# Reading a nanobody's grip on a nickel transport protein

One phenylalanine stands out on this target. It sits in a loop at the edge of a strand, and side chains from several parts of the binder close around it. Which binder side chains suit it, and which suit the strands beside it?

The target is a nickel transport protein from Ferrimonas, possibly only one domain of it. The binder is a nanobody of 116 residues, numbered straight along its chain.

Target sequence: MITLKRFTVLASLALFSASALAHFPIMECWQSNDKVQCQAGWTDGGPAQNYPVTLYDYDDNQLAEQMTDAKSMVQFDKPDSDYYLLYDPSHETTIEVDGADVMLR

Starting binder sequence: EVQLVESGGGLVQAGGSLRLSCAASGSISNILMIGWYRQAPGKQRVVVASIFSHGSRLYSNSVKGRFTISRDNAKNTVYLQMNSLKPEDTAVYYCWLMLNPRTVYWGQGTQVTVSS

Predicted structure:
């Protein structure tokens, strides 16, 4: 697994750029009963454990925050309002999941 | 073979807006990700925003809240709405499509220049 320390990338830009481009955070969410469940990960298949995922309403109020578990999963009570989720494991890019795209499974 | 064609770049004053478009054509069956990279002069190409096949959106933290990525009904055309533009957003913007981690296509690039 390539470490994400930004400070040491200069010497191998072409090779590390290709690897960095293929290694993005990813999160998919779905509704199960009155819960919203999310599976986090990386595009190259790595685990995403112990990262915060935050639930907001459309007024940008934080409704909840949960940490991904040992299976890289997180769960929320589905809010009554419109909502979205944010997931920022690298502090460089953020995944946004709009509640309108969260489907029953 | 996949072809990507960007449009919508140009010169704009700081605080202004631009909308980029990327049309994807060719033999496209299963897209993992489609979106935008940018390359500023003397810098490496970095991700700006992408949409995954399952609908989630990725944003660089430098543009989150200012840029919005969207996809049309066919899901082979993506747009980047760029608001509150800053001089540091000046770059060549490249459309980018990933079928899988080993198969990536790039567009020709479109110049965006933000003057102060």
């Amino acid at each position: 697994m390539i470490t994400l320390k930004r400070f040491t990338v200069l010497a191998s830009l072409a090779l590390f750029s290709a690897s960095a481009l293929a290694h993005f955070p990813i999160m998919e969410c779905w509704q199960s009963n009155d819960k919203v469940q999310c599976q986090a990960g990386w595009t190259d298949g790595g685990p995403a454990q112990n990262y915060p995922v935050t639930l907001y309403d459309y007024d940008d109020n934080q409704l909840a925050e949960q940490m991904t578990d040992a299976k890289s999963m997180v769960q929320f009570d589905k809010p009554d309002s419109d909502y979205y989720l944010l997931y920022d494991p690298s502090h460089e890019t953020t995944i946004e999941v709009d509640g309108a795209d969260v489907m029953l499974r | 073979e996949v072809q990507l064609v960007e449009s919508g770049g140009g010169l704009v004053q700081a605080g202004g807006s631009l909308r980029l478009s990327c049309a994807a054509s060719g033999s496209i069956s299963n897209i993992l990700m489609i979106g935008w990279y940018r390359q500023a002069p003397g810098k490496q190409r970095v991700v700006v925003a992408s949409i995954f096949s399952h609908g989630s959106r990725l944003y660089s933290n430098s543009v989150k809240g200012r840029f919005t990525i969207s996809r049309d009904n066919a899901k082979n055309t993506v747009y980047l709405q760029m608001n509150s533009l800053k001089p540091e957003d000046t770059a060549v913007y490249y459309c980018w499509l990933m079928l899988n981690p080993r198969t990536v296509y790039w567009g020709q690039g479109t110049q965006v220049t933000v003057s102060s």

The structures and binding changes here are a computational model's predictions, not observations, and whether any design really binds is unknown.

The phenylalanine is the target's Phe24. In the starting design it meets the binder's Met33, Tyr37, Val47, Leu58 and Trp96. Next to it run two target strands, residues 25–28 and 93–97. The binder's CDR2 lies along them, and its Arg57 forms a salt bridge with the target's Asp101. Each variant below is built on the running best, which at first is the starting design.

## 1. H54N

Is the binding of the binder to the target lower or higher after H54N, a swap in CDR2? Higher, the model predicts, so this variant becomes the running best. His54 rested against the target's Ile26 and Glu28. Asn54 instead makes a hydrogen bond to the backbone of Met27, while the binder's Ser56 gives up its own bond to that backbone. A small, polar amide probably suits this exposed strand backbone.

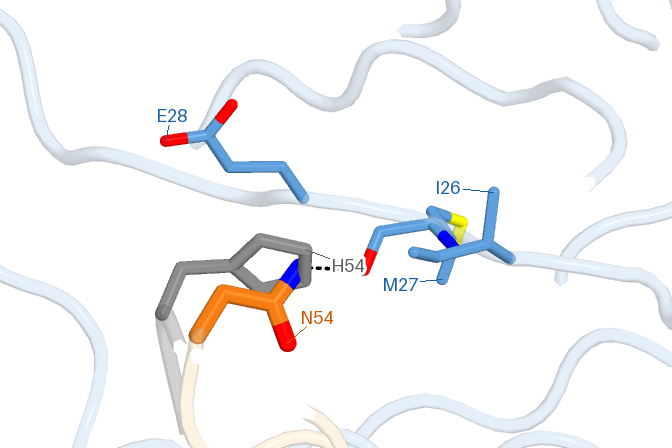
H54N in close-up: old side chain gray, new one orange, and the target's Ile26, Met27 and Glu28 blue. These views use one predicted model apiece and draw its polar contacts as dashes; only those that persist from model to model count as bonds in the text.

## 2. L58Y

Does L58Y, also in CDR2, leave the binding affinity of the binder intact? No, predicted affinity drops sharply, and the running best stays. Leu58 sits among the target's Phe24, Pro25, Thr93 and Ile95, a largely greasy setting. For Tyr58 the model settles on no dependable placement, so its new contacts can't be read. Tyrosine's greater bulk and its polar hydroxyl may both be unwelcome here.

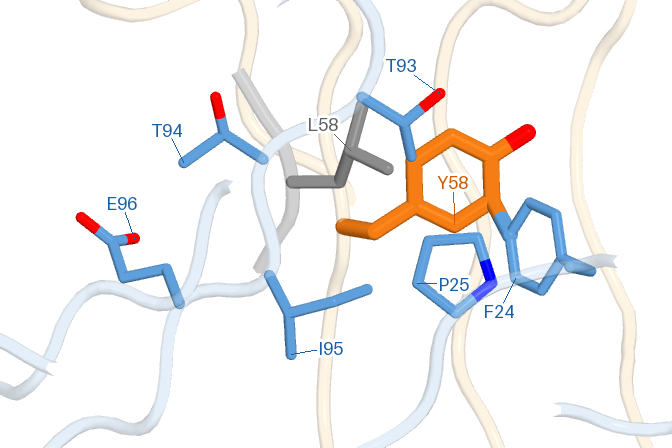
L58Y in close-up, with the target's Phe24, Pro25, Thr93, Thr94, Ile95 and Glu96.

## 3. L58V + Y59F + R102Y

Is it true that L58V + Y59F in CDR2, plus R102Y in CDR3, would leave binding to the target unaffected? No, binding is predicted to fall by a large margin, and the running best is kept. Before the swaps, Leu58 fills its greasy site, Tyr59 pairs backbone to backbone with the target's Thr94, and Arg102 has no steady contact. The variant's pose is too uncertain to show what replaces them, and three swaps at once leave the blame unassigned.

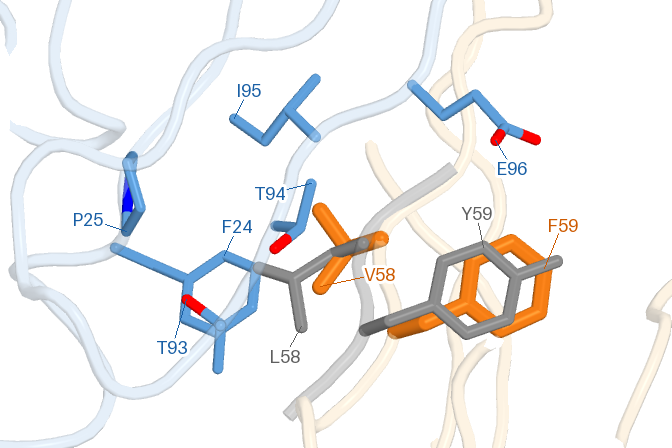
L58V and Y59F in close-up, with the target's Phe24, Pro25, Thr93, Thr94, Ile95 and Glu96.

## 4. F52W + P101V + R102T

Is the binding of the binder to the target lower or higher after F52W in CDR2 together with P101V + R102T in CDR3? Much lower, by prediction, so nothing is carried forward. Phe52 lies against the target's Ile26 and Ile95, while Pro101 and Arg102 touch nothing steadily. The modelled complex is again unreliable. Tryptophan's extra bulk at 52 is one possible cause, but the swaps can't be separated.

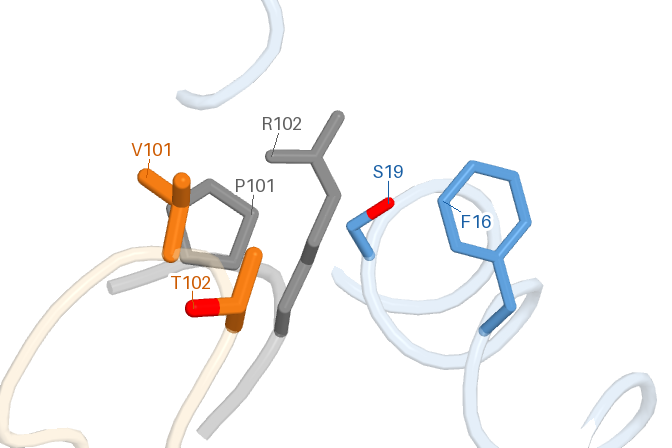
P101V and R102T in close-up, the variant laid onto the earlier design's pose, with the target's Phe16 and Ser19.

## 5. P101V

Does P101V, now on its own, leave the binding affinity of the binder intact? No, the model expects a large drop, and the running best stands. Neither Pro101 nor Val101 has a steady contact with the target. Yet the whole binder shifts, and the framework residue Lys64 loses its contact with the target's Leu86. The contacts don't say why a swap at a residue that touches nothing should cost so much.

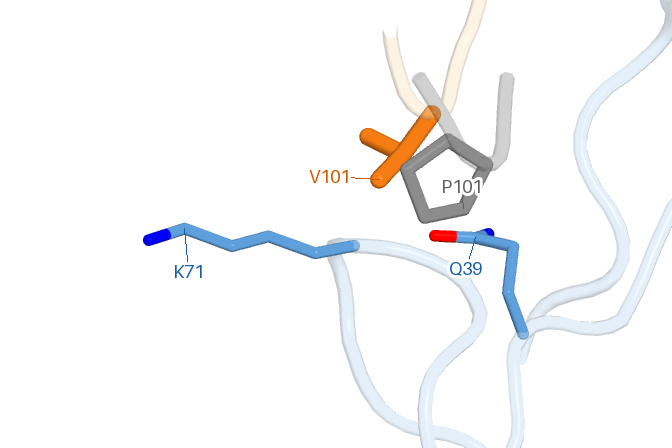
P101V in close-up, the old binder laid onto the new pose, with the target's Gln39 and Lys71.

## 6. R57Y + L58M + R102N

Is it true that R57Y + L58M in CDR2, with R102N in CDR3, would leave binding to the target unaffected? No, predicted binding falls steeply, and the variant is dropped. Met58 keeps all four of Leu58's contacts, and Asn102 only grazes the target's Ala18 and Ser19. Residue 57 still pairs through its backbone with Glu96, but the salt bridge to Asp101 is gone. Tyrosine lacks arginine's positive charge, a plausible reason for the loss, though not an isolated one.

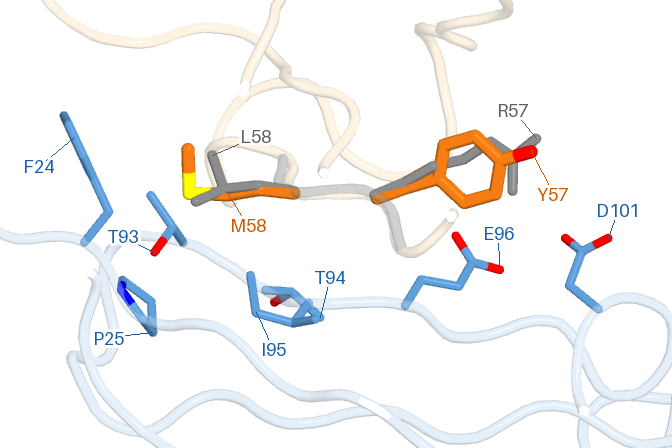
R57Y and L58M in close-up, with the target's Phe24, Pro25, Thr93, Thr94, Ile95, Glu96 and Asp101.

## 7. F52L + G55Y + L58Y

Is the binding of the binder to the target lower or higher after F52L + G55Y + L58Y, all in CDR2? Far lower, the model predicts, so the running best remains. Phe52 had the target's Ile26 and Ile95, Gly55 lightly brushed Asp101, and Leu58 had its greasy site. None of the replacements can be placed with confidence. L58Y is predicted to be very costly alone, so it may account for much of this, but the other two swaps remain untested by themselves.

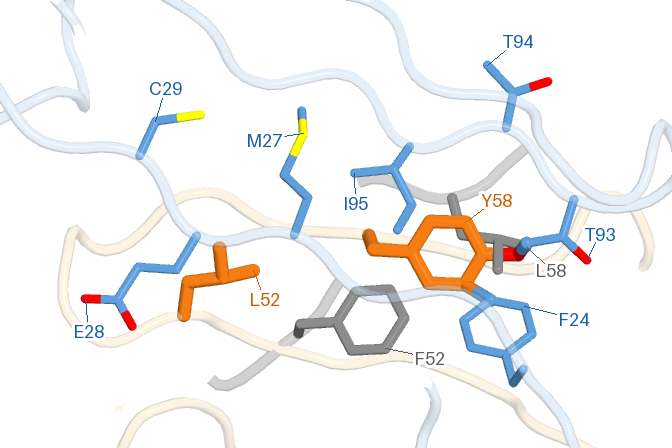
F52L and L58Y in close-up, with the target's Phe24, Met27, Glu28, Cys29, Thr93, Thr94 and Ile95.

## 8. N54Q + W96F + P101F

Does N54Q in CDR2, joined by W96F + P101F in CDR3, leave the binding affinity of the binder intact? No, a large loss is predicted, and the running best is unchanged. Asn54 held the backbone of the target's Met27, Trp96 lay against Phe24, and Pro101 had no steady contact. The new arrangement can't be trusted in detail. Any of the three could be responsible, including the smaller aromatic ring at 96.

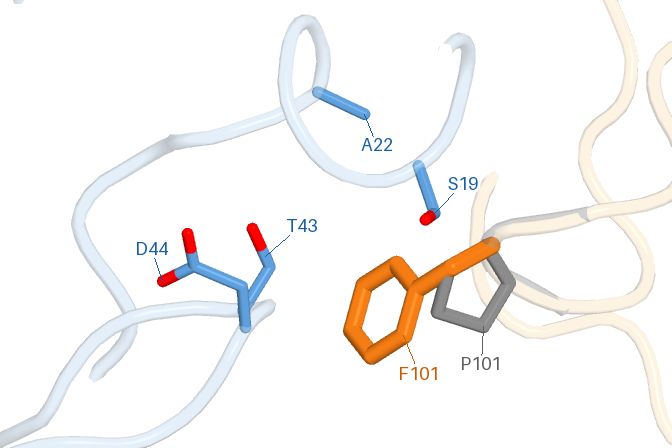
P101F in close-up, the variant laid onto the earlier design's pose, with the target's Ser19, Ala22, Thr43 and Asp44.

## 9. G55S + Y59F + V104E

Is it true that G55S + Y59F in CDR2, with V104E in CDR3, would leave binding to the target unaffected? No, binding is predicted to rise, and all three swaps join the running best. Ser55 now rests against the target's Asp101, which Gly55 only brushed. Phe59 keeps the backbone pairing with Thr94 and adds a contact with Glu96, while Glu104 just reaches Leu21. Serine's added size may help at 55, but the gain belongs to the set.

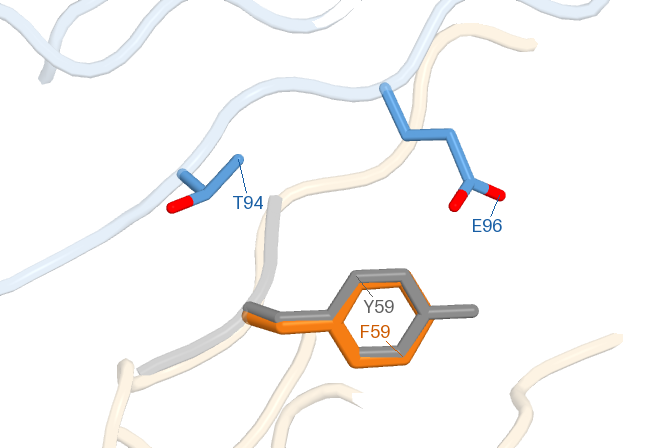
Y59F in close-up, with the target's Thr94 and Glu96.

## 10. S56A

Is the binding of the binder to the target lower or higher after S56A, in the middle of CDR2? Neither; it is predicted to be essentially the same, so the running best stays as it was. Ser56 had already lost its hydrogen bond to Met27 when Asn54 arrived. Serine and alanine alike lie only loosely near the target's Met27, Ile95, Glu96 and Val97. With no bond left to lose, the hydroxyl seems to have little to contribute.

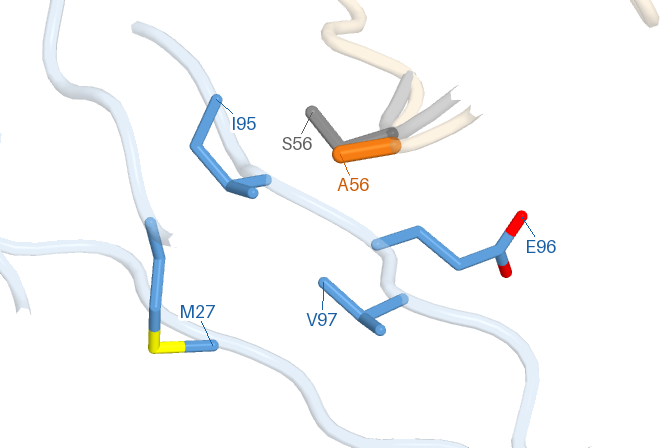
S56A in close-up, with the target's Met27, Ile95, Glu96 and Val97.

## 11. I34T + S56A + R102E

Does I34T in CDR1, with S56A in CDR2 and R102E in CDR3, leave the binding affinity of the binder intact? No, affinity is predicted to drop, though less drastically than in the worst variants, and the running best is retained. Residue 34 has no steady target contact before or after, Ala56 sits as Ser56 did, and Glu102 barely reaches the target's Leu21. S56A looks harmless alone, so suspicion falls on the other two swaps or on the combination.

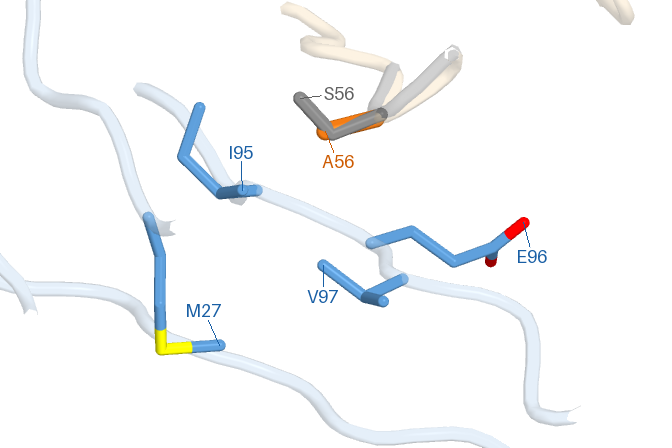
S56A within this variant in close-up, with the target's Met27, Ile95, Glu96 and Val97.

## 12. R57L + L58V + E104L

Is it true that R57L + L58V in CDR2, plus E104L in CDR3, would leave binding to the target unaffected? No, a severe drop is predicted, and the variant is set aside. Leu57 keeps the backbone pairing with Glu96 but, being uncharged, loses the salt bridge to Asp101. Val58 holds Phe24 and Ile95 but lets go of Pro25 and Thr93, and Phe52 loses Ile95. Leu104 gains Leu21 and Ser56 regains its bond to Met27's backbone, without rescuing the set.

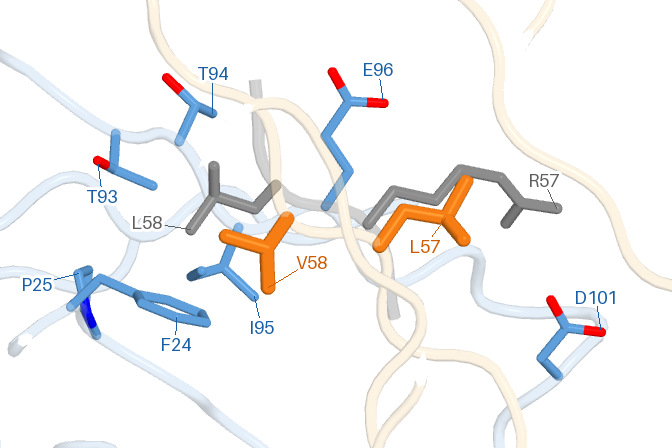
R57L and L58V in close-up, with the target's Phe24, Pro25, Thr93, Thr94, Ile95, Glu96 and Asp101.

## 13. R102E

Is the binding of the binder to the target lower or higher after R102E alone, in CDR3? Neither; the prediction is essentially level, and the running best is kept. Neither Arg102 nor Glu102 holds the target steadily, which fits the small effect of even a full reversal of charge. Nearby, the binder's Glu104 settles against the target's Ala18. Since S56A and R102E each look neutral alone, I34T becomes the likelier culprit in their earlier joint variant, though it was never tried alone.

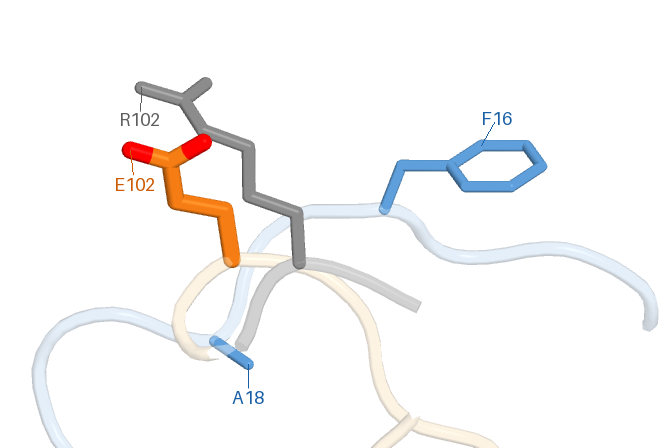
R102E in close-up, with the target's Phe16 and Ala18.

## 14. F52Y + L58V + F59Y

Does F52Y + L58V + F59Y, all in CDR2, leave the binding affinity of the binder intact? No, predicted affinity falls heavily, and the running best holds. Tyr52 keeps the target's Ile26 but exchanges Ile95 for Met27. Val58 loses Pro25 and Thr93, and Tyr59 keeps its backbone pairing with Thr94 but not the contact with Glu96. Ser56 again bonds to Met27's backbone, to no visible benefit. Lost greasy contact is a reasonable suspect, shared among the swaps.

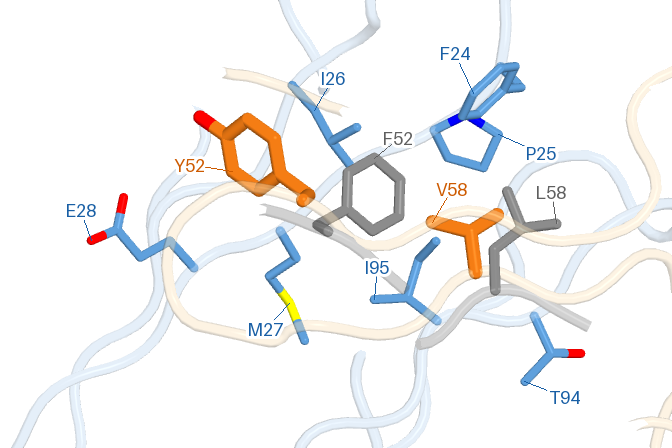
F52Y and L58V in close-up, with the target's Phe24, Pro25, Ile26, Met27, Glu28, Thr94 and Ile95.

## 15. N100G

Is it true that N100G, in CDR3, would leave binding to the target unaffected? No, binding is predicted to drop greatly, so Asn100 stays. Neither residue has a steady contact with the target, and no other contact changes to explain the result. The cause has to lie somewhere the contacts don't show.

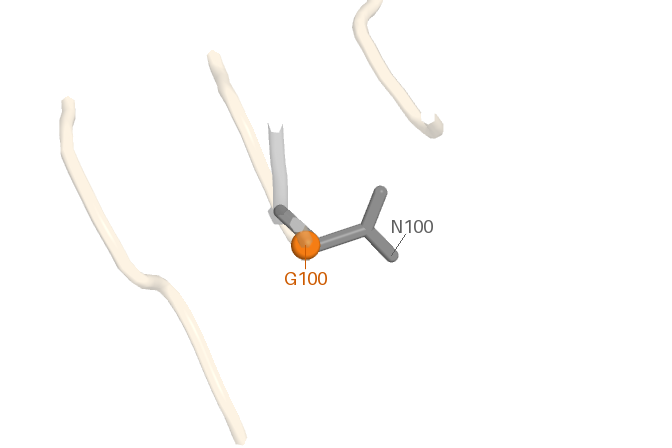
N100G in close-up, where no target residue is close enough to be drawn.

## 16. L58V

Is the binding of the binder to the target lower or higher after L58V by itself? Much lower, the model predicts, and Leu58 stays in the running best. Val58 still meets the target's Phe24 and Thr93 but loses Pro25 and Ile95. Phe52 moves off Ile95 toward Glu28, and Ser56 picks up its bond to Met27's backbone. Valine is smaller than leucine and probably leaves the site underfilled. This time the swap stands alone, so the predicted loss is its own.

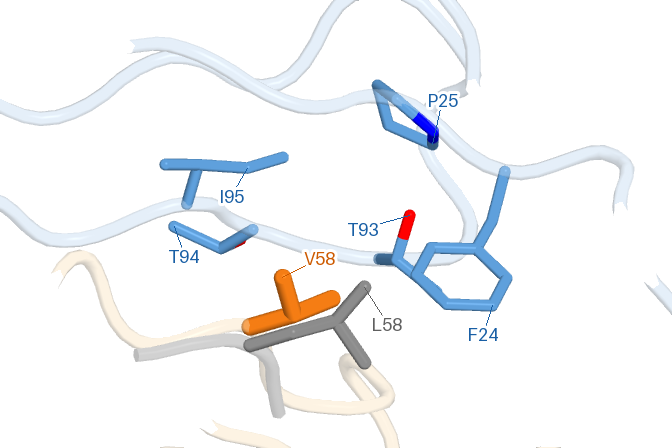
L58V in close-up, with the target's Phe24, Pro25, Thr93, Thr94 and Ile95.

## 17. I31Y + S56A + P101D

Does I31Y in CDR1, with S56A in CDR2 and P101D in CDR3, leave the binding affinity of the binder intact? No, affinity is actually predicted to increase, and the variant becomes the running best. Tyr31 has no steady contact, Ala56 lies as loosely as Ser56 did, and Asp101 gives up proline's light touch on the target's Ala22 and Thr43. Meanwhile the binder's Arg102 gains a hydrogen bond to Thr43's backbone. S56A is neutral alone, so the gain probably comes from the other swaps or the combination.

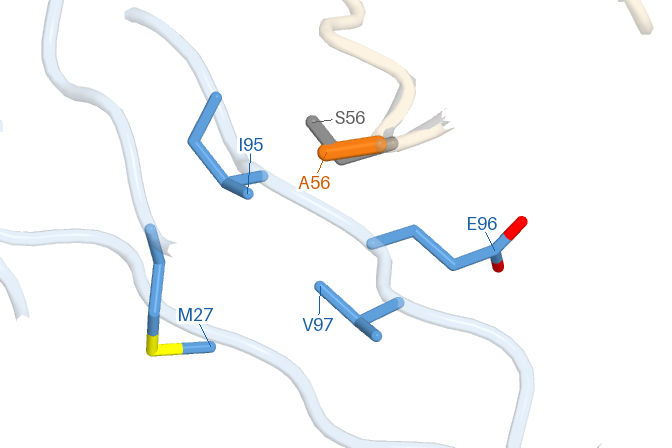
S56A within this variant in close-up, with the target's Met27, Ile95, Glu96 and Val97.

## What this target wants from a binder

This last variant is the overall best, and its binding is predicted to be far stronger than the starting design's. It carries I31Y, H54N, G55S, S56A, Y59F, P101D and V104E.

Final binder sequence: EVQLVESGGGLVQAGGSLRLSCAASGSISNYLMIGWYRQAPGKQRVVVASIFSNSARLFSNSVKGRFTISRDNAKNTVYLQMNSLKPEDTAVYYCWLMLNDRTEYWGQGTQVTVSS

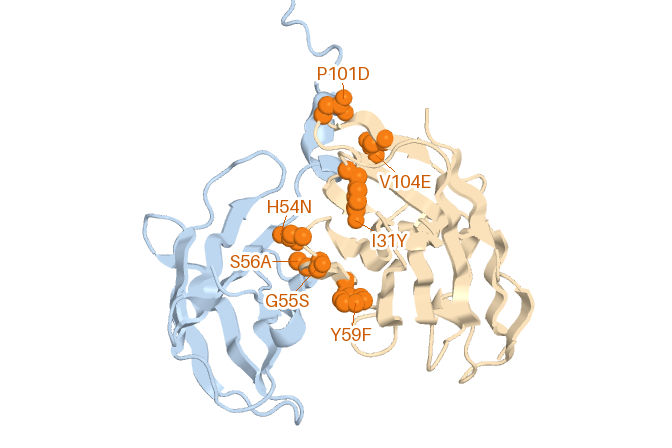
The whole final complex, target pale blue and binder pale orange, with the side chains that differ from the start as orange spheres.

The predictions favor a greasy cluster around the target's Phe24, built from the binder's Met33, Tyr37, Val47, Leu58 and Trp96. Position 58 gives the clearest lesson: keep leucine. Valine and tyrosine are each predicted to be very costly alone, and methionine appears only in a losing set. Phe52, against Ile26 and Ile95, is also best kept, though its replacements were never tested singly.

Position 57 seems to want a positive charge facing the target's Asp101. Both uncharged replacements lose that salt bridge and fare badly, but always alongside a change at 58. Asn61 bonds to Asp88, His91, Glu92 and Thr94, and Lys64 lies against Leu86 and Thr94. Neither was varied, so they are sensible to leave alone.

Along the strand edge, small polar residues do well at 54 and 55, with asparagine at 54 supported by a swap made alone. Its bond to Met27 is absent from the final model, however, so that contact may not be the whole story. Position 56 tolerates serine or alanine, and a hydrogen bond there is no sign of a better design. Phenylalanine at 59 belongs to a winning set, and its backbone pairing survives either aromatic residue.

In CDR3, avoid treating residues without contacts as free to change. N100G and P101V are each predicted to be very harmful, while aspartate at 101 is accepted within a winning set. Position 102 tolerates a reversed charge in one background, but in the final design its arginine bonds to Thr43, so the predictions now favor keeping it.